# A minibinder against the OCT domain of Obg

A glutamate on a target strand offered a binder both a backbone to pair with and a negative charge to meet. It belonged to the OCT domain of the GTPase Obg from Ureaplasma urealyticum serovar 10. All structures here were modelled, and all binding effects were computed from those models rather than measured.

Target sequence: TPKNKELDKTIKIVKVDDHFFEVFGEYLKYWVHRIPLKTQDNLIRFNQKLQSINFNQQLLQAGAIAGDSIKIYDITLEFEE

Starting binder: MKIYESKGVSLWIDENGNPLEIVAISKPLEWEDPEEEIEKIAKAFEKMGVSPKYVKRVKKFLLKILANQ

Co-folded model of the target and the binder:
């Protein structure tokens, strides 16, 4: 069907420790493994995927603040509001 | 944009000198002596011309990852 490529965009956010969160979800798992963060274009592409699911807003609602670490499968990034 | 990379850790800085992203791939954090490797990464970034402010920020970021292994 046309929607076979539409991944579930919901995410689960777990606070692992003070200032450290882990994020799970099919959509992010798929793109983390397919967008190697080695070029400017791919960094932009990956951040666009985060924006598409309101990633920052969901992390803020979960209690994240700027400077916290966010692990998404094989990568860890520093949260920025 | 400039990309500084050492041992699976990257610092992305825009054309205005502002940090865009700090990213670490999990495997580099399996080092035998992680604190020593973090200091080596910091020195490598210094030699590449990364300002002390951002070197300090990268070190803090890596220490948090180490604390949550």

The binder's third strand ran alongside the target's, with backbone hydrogen bonds from Ile22, Ala24 and the loop residue Ser26 to target Glu78, Thr76 and Asp74. Binder Trp12 lay against the target patch from Leu37 to Leu43. The binder's second helix covered target Thr76 and Phe20, and its Arg57 formed a salt bridge with the glutamate, Glu78. Each mutant was built on and compared with the working design, the best binder so far.

## The second helix and its neighbours

The first mutant had lysine in place of Glu21, leucine in place of Ile41 and serine in place of Lys64, and predicted affinity was about unchanged. On the second helix, serine traded a hydrogen bond to the backbone of target Gly67 for one to target Ser69. Position 21 still touched target Leu43, and position 41, on the first helix, had no lasting contact. The starting binder stayed.

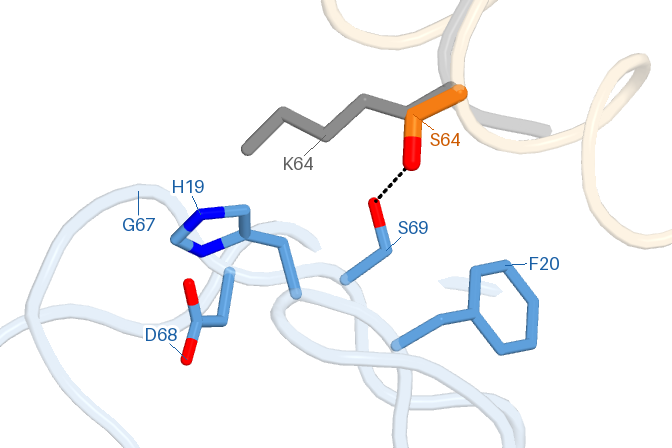
Serine in place of Lys64 near target Gly67 and Ser69, with the old side chain gray, the new one orange and target residues blue. Each close-up shows one of several predicted models, with close polar atoms joined by dashes; the text follows the consensus of the predictions, so the two can differ.

With arginine in place of Lys64, predicted affinity rose. Arginine kept the bond to target Gly67 and also lay against target His19 and Ser69, probably because its broad, flat guanidinium group covers more surface than lysine's amine. This became the working design.

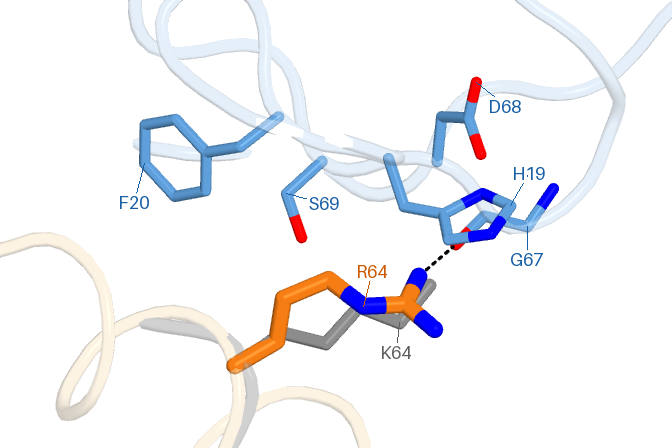
Arginine in place of Lys64, with target His19, Gly67 and Ser69.

A mutant with lysine in place of Pro19 and methionine in place of Asn68 was predicted to bind worse. The lysine, in a loop, made fuller contact with target Glu80, and the methionine added target Val16 to Asp17 and Phe20. However, binder Ile22 lost its backbone bond to target Glu78. Removing the rigid proline may have loosened the adjoining strand, though neither mutation was tested alone.

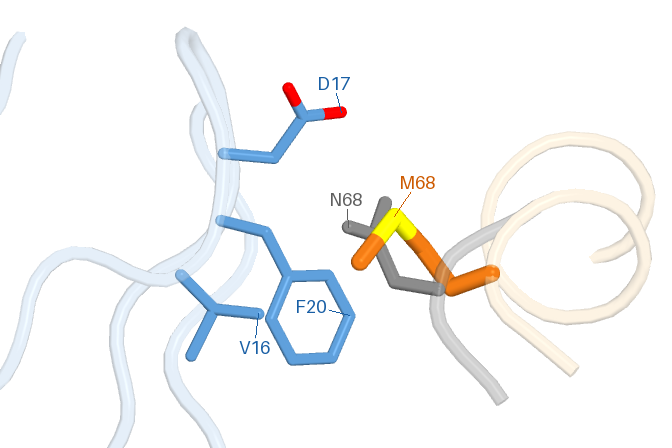
Methionine in place of Asn68, with target Val16, Asp17 and Phe20.

## The paired strand and the Leu43 patch

Methionine in place of Glu21, lysine in place of Ile25 and glycine in place of Ser26 together lowered predicted affinity. Methionine still met target Leu43, but the lysine only brushed the target, and glycine lost the backbone bond to target Asp74. The bond from binder Ile22 to target Glu78 also went, suggesting that the pairing had frayed at both ends.

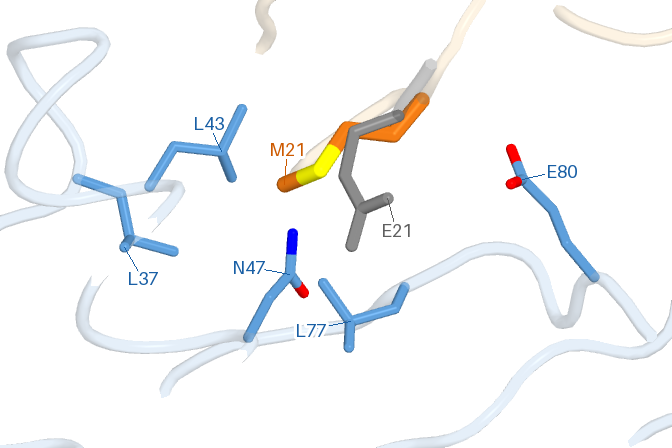
Methionine in place of Glu21, with target Leu43, Asn47 and Leu77.

With valine in place of Ile22 and glutamate in place of Arg64, predicted affinity fell steeply. The old residues had engaged target Glu78 and the area around target Gly67, respectively, but the mutant could not be placed reliably. Reversing a charge near target Asp68 was a plausible cause, which could not be separated from shortening the strand residue.

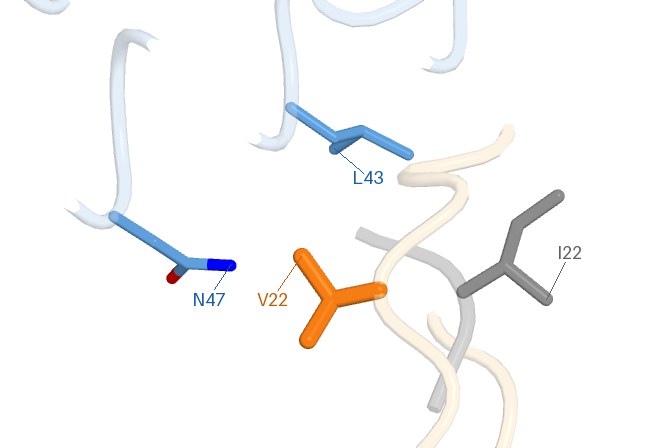
Valine in place of Ile22, with the old binder laid onto the new pose and target Leu43 and Asn47 drawn.

Arginine in place of Ile3 and glutamate in place of Trp12, on the first and second strands, gave a mutant predicted to bind more weakly. Tryptophan had spanned target Leu37 through Gln40 as well as Leu43, whereas glutamate only grazed Gln40 and Leu43. Arginine exchanged contact with target Thr39 for a hydrogen bond to the backbone of target Lys38, apparently too little to offset the lost aromatic surface.

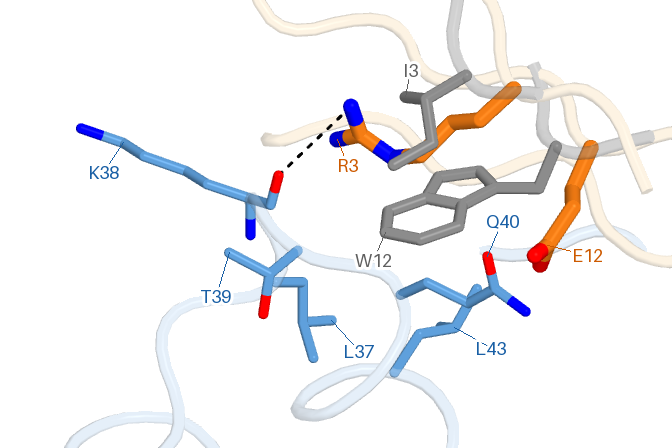
Glutamate in place of Trp12 and arginine in place of Ile3, with target Lys38, Gln40 and Leu43.

## The helix tip and the strand ends

Glycine in place of Ser26 with lysine in place of Arg64 left predicted affinity about level. This time glycine kept the backbone bond to target Asp74. Lysine held target Gly67 but gave up target His19 and Ser69, and the contacts did not explain why undoing the earlier gain cost so little.

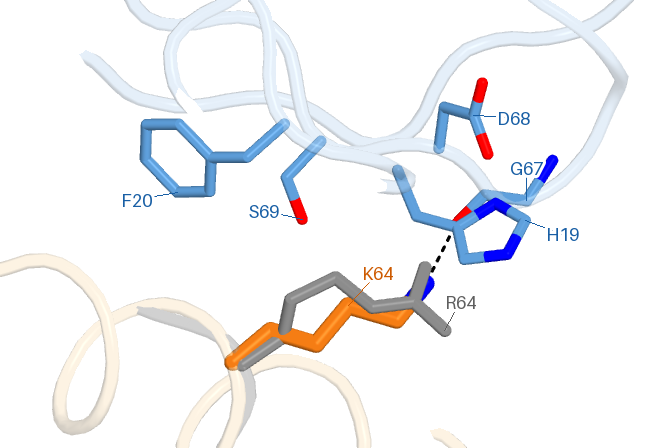
Lysine in place of Arg64, with target His19, Gly67 and Ser69.

When glycine in place of Ser26 was paired with asparagine in place of Asp33, predicted binding again hardly moved. Loop position 33 stayed clear of the target, and the bond to target Asp74, which needs no side chain, survived. Binder Ile22 lost its bond to target Glu78, perhaps offset by new hydrogen bonds to the backbones of target Leu37 and Lys38.

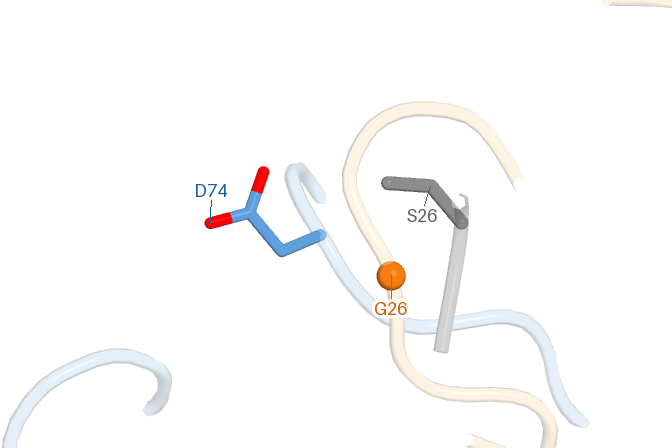
Glycine in place of Ser26, beside target Asp74.

The mutant with histidine in place of Asn68 was predicted to bind about as well as the working design. The ring reached target Val16 and hydrogen-bonded to target Asp17, while binder Arg64 gained target Phe20 but lost its bond to target Gly67. These changes may have cancelled, and Asn68 stayed.

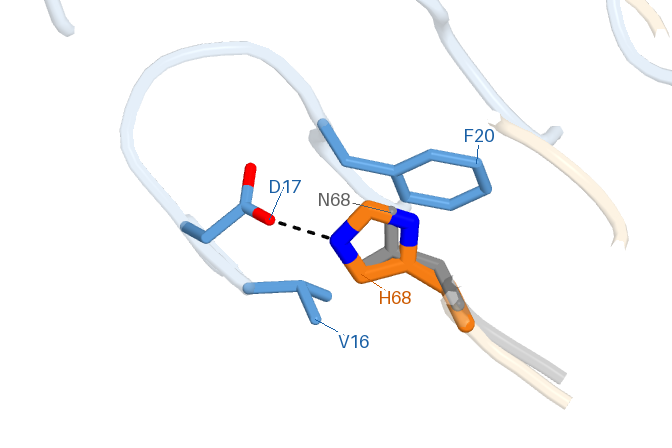
Histidine in place of Asn68, with target Val16, Asp17 and Phe20.

## Side chains of the third strand

Lysine in place of Leu20 and histidine in place of Ile22 produced a mutant predicted to bind far worse. Leucine had only skimmed target Glu80, while isoleucine had met target Glu78 closely and bonded to its backbone. No dependable arrangement emerged for the mutant. Losing hydrophobic, strand-favoring residues may have disturbed the binder's pairing edge.

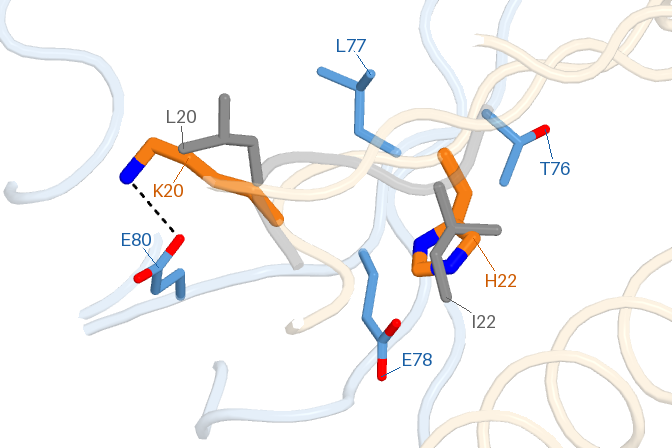
Histidine in place of Ile22 and lysine in place of Leu20, with target Glu78 and Glu80.

Methionine in place of Glu21 and isoleucine in place of Val23 produced a mutant predicted to bind more tightly. The positions kept their respective partners, target Leu43 and Leu37, and binder Arg64 gained contact with target Phe20. More hydrocarbon probably suited those leucines, although methionine had also appeared in an earlier mutant that fared worse, and neither mutation could take sole credit. Both entered the working design.

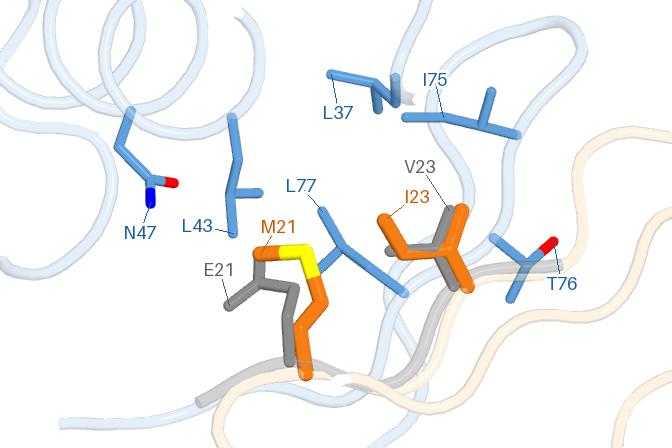
Isoleucine in place of Val23 and methionine in place of Glu21, with target Leu37, Leu43 and Ile75.

## The helix face and the outer strands

With glycine in place of Asn68, predicted affinity fell sharply. Asparagine had rested against target Phe20, and the mutant's placement was too uncertain to read. Glycine offers no side chain for that ring and tends to destabilize helices, so either effect may have contributed.

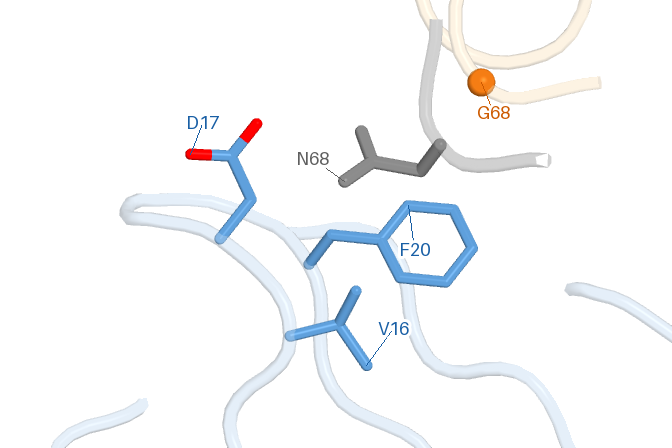
Glycine in place of Asn68, with target Val16, Asp17 and Phe20.

With isoleucine in place of Ser10, arginine in place of Lys60 and leucine in place of Phe61, predicted affinity rose sharply. Positions 10 and 60 had lacked steady partners. Now isoleucine reached target Leu37 from the second strand, and arginine formed a salt bridge from the helix to target Glu78. Leucine kept only target Thr76, where phenylalanine had also touched Leu77 and Glu78. Added hydrophobic cover and charge pairing were likely contributors, in unknown shares. All three mutations were carried forward.

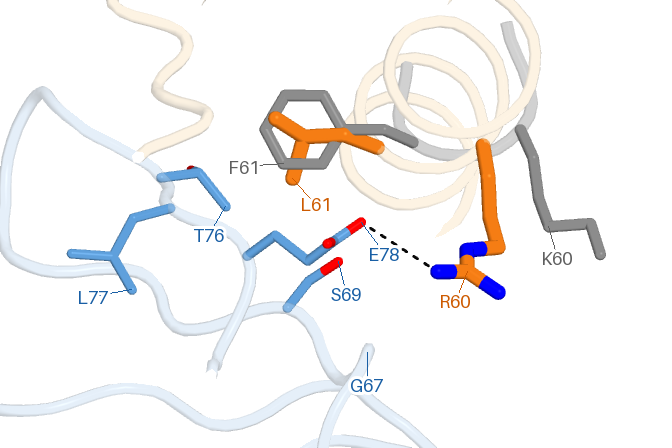
Leucine in place of Phe61 and arginine in place of Lys60, with target Thr76, Leu77 and Glu78.

Leucine in place of Ile3 and aspartate in place of Glu30 made little difference to predicted affinity. Leucine retained target Thr39 and Leu43 but left target Gln40, which gained a hydrogen bond from binder Trp12. Loop position 30 had no lasting contact either way. Neither conservative mutation was kept.

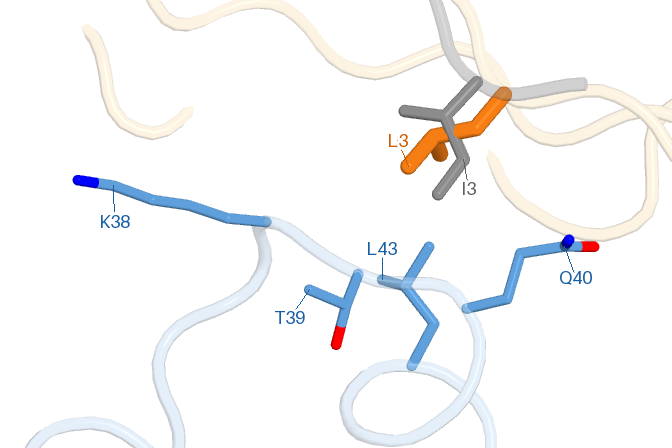
Leucine in place of Ile3, with target Thr39, Gln40 and Leu43.

## Around the target's acidic residues

A mutant carrying phenylalanine in place of Met21, lysine in place of Arg57 and glutamate in place of Asn68 was predicted to bind more weakly. Position 21 shifted from target Phe46 to Asn47 and Leu50, and lysine preserved the salt bridges to target Glu78 and Glu80. The new glutamate still touched target Phe20 but sat close to target Asp17. Repulsion there, or the bulkier ring at 21, could have been responsible.

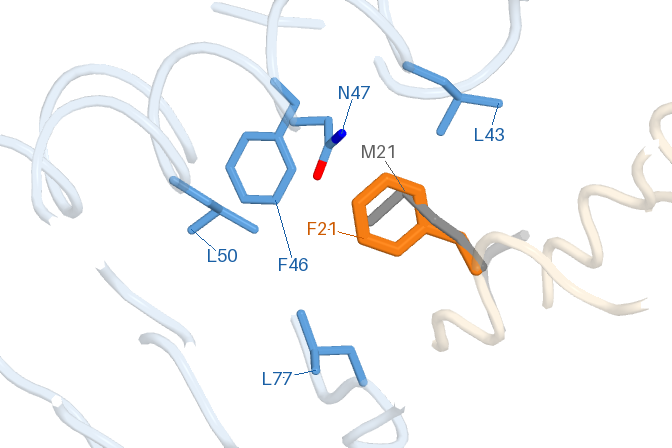
Phenylalanine in place of Met21, with target Phe46, Asn47 and Leu50.

With asparagine in place of Ala24, lysine in place of Ile25 and glutamate in place of Arg57, predicted affinity fell. The backbone bond from position 24 to target Thr76 held, and lysine gained contact with target Leu37 and Ile75. At 57, the salt bridges gave way to a negative charge beside target Glu78 and Glu80, the likeliest cause, though it was not isolated.

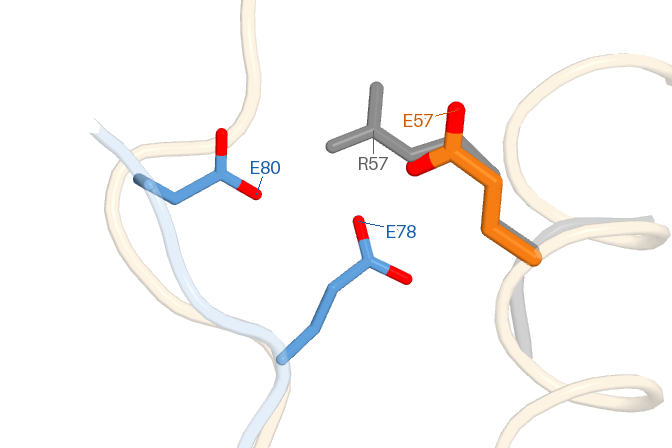
Glutamate in place of Arg57, with target Glu78 and Glu80.

## The whole interface

The best design overall carried Ile10, Met21, Ile23, Arg60, Leu61 and Arg64. It was predicted to bind far better than the starting binder, and its interface was modelled with confidence.

Final binder: MKIYESKGVILWIDENGNPLMIIAISKPLEWEDPEEEIEKIAKAFEKMGVSPKYVKRVKRLLLRILANQ

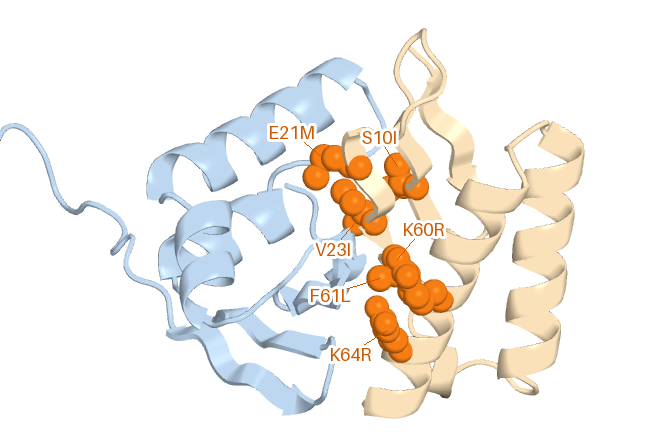
The final complex, with the target pale blue, the binder pale orange and side chains that differ from the start as orange spheres.

The predictions favored a binder that paired its backbone at positions 22 and 24 with target Glu78 and Thr76, and that covered the region of target Leu37, Leu43 and Phe46 with hydrophobic side chains: tryptophan at 12, isoleucine at 10 and 23, methionine at 21, and isoleucine or leucine at 3. On the binder's second helix, they favored positive charges at 57 and 60 facing the target's glutamates, aliphatic residues at 61 and 65 over target Thr76, arginine at 64, and asparagine or histidine at 68 against target Phe20.

They disfavored glycine at binder position 68. On the less direct evidence of combined mutations, they also argued against acidic residues at 12, 57, 64 and 68, lysine at 25, and polar replacements for the binder's Leu20 and Ile22.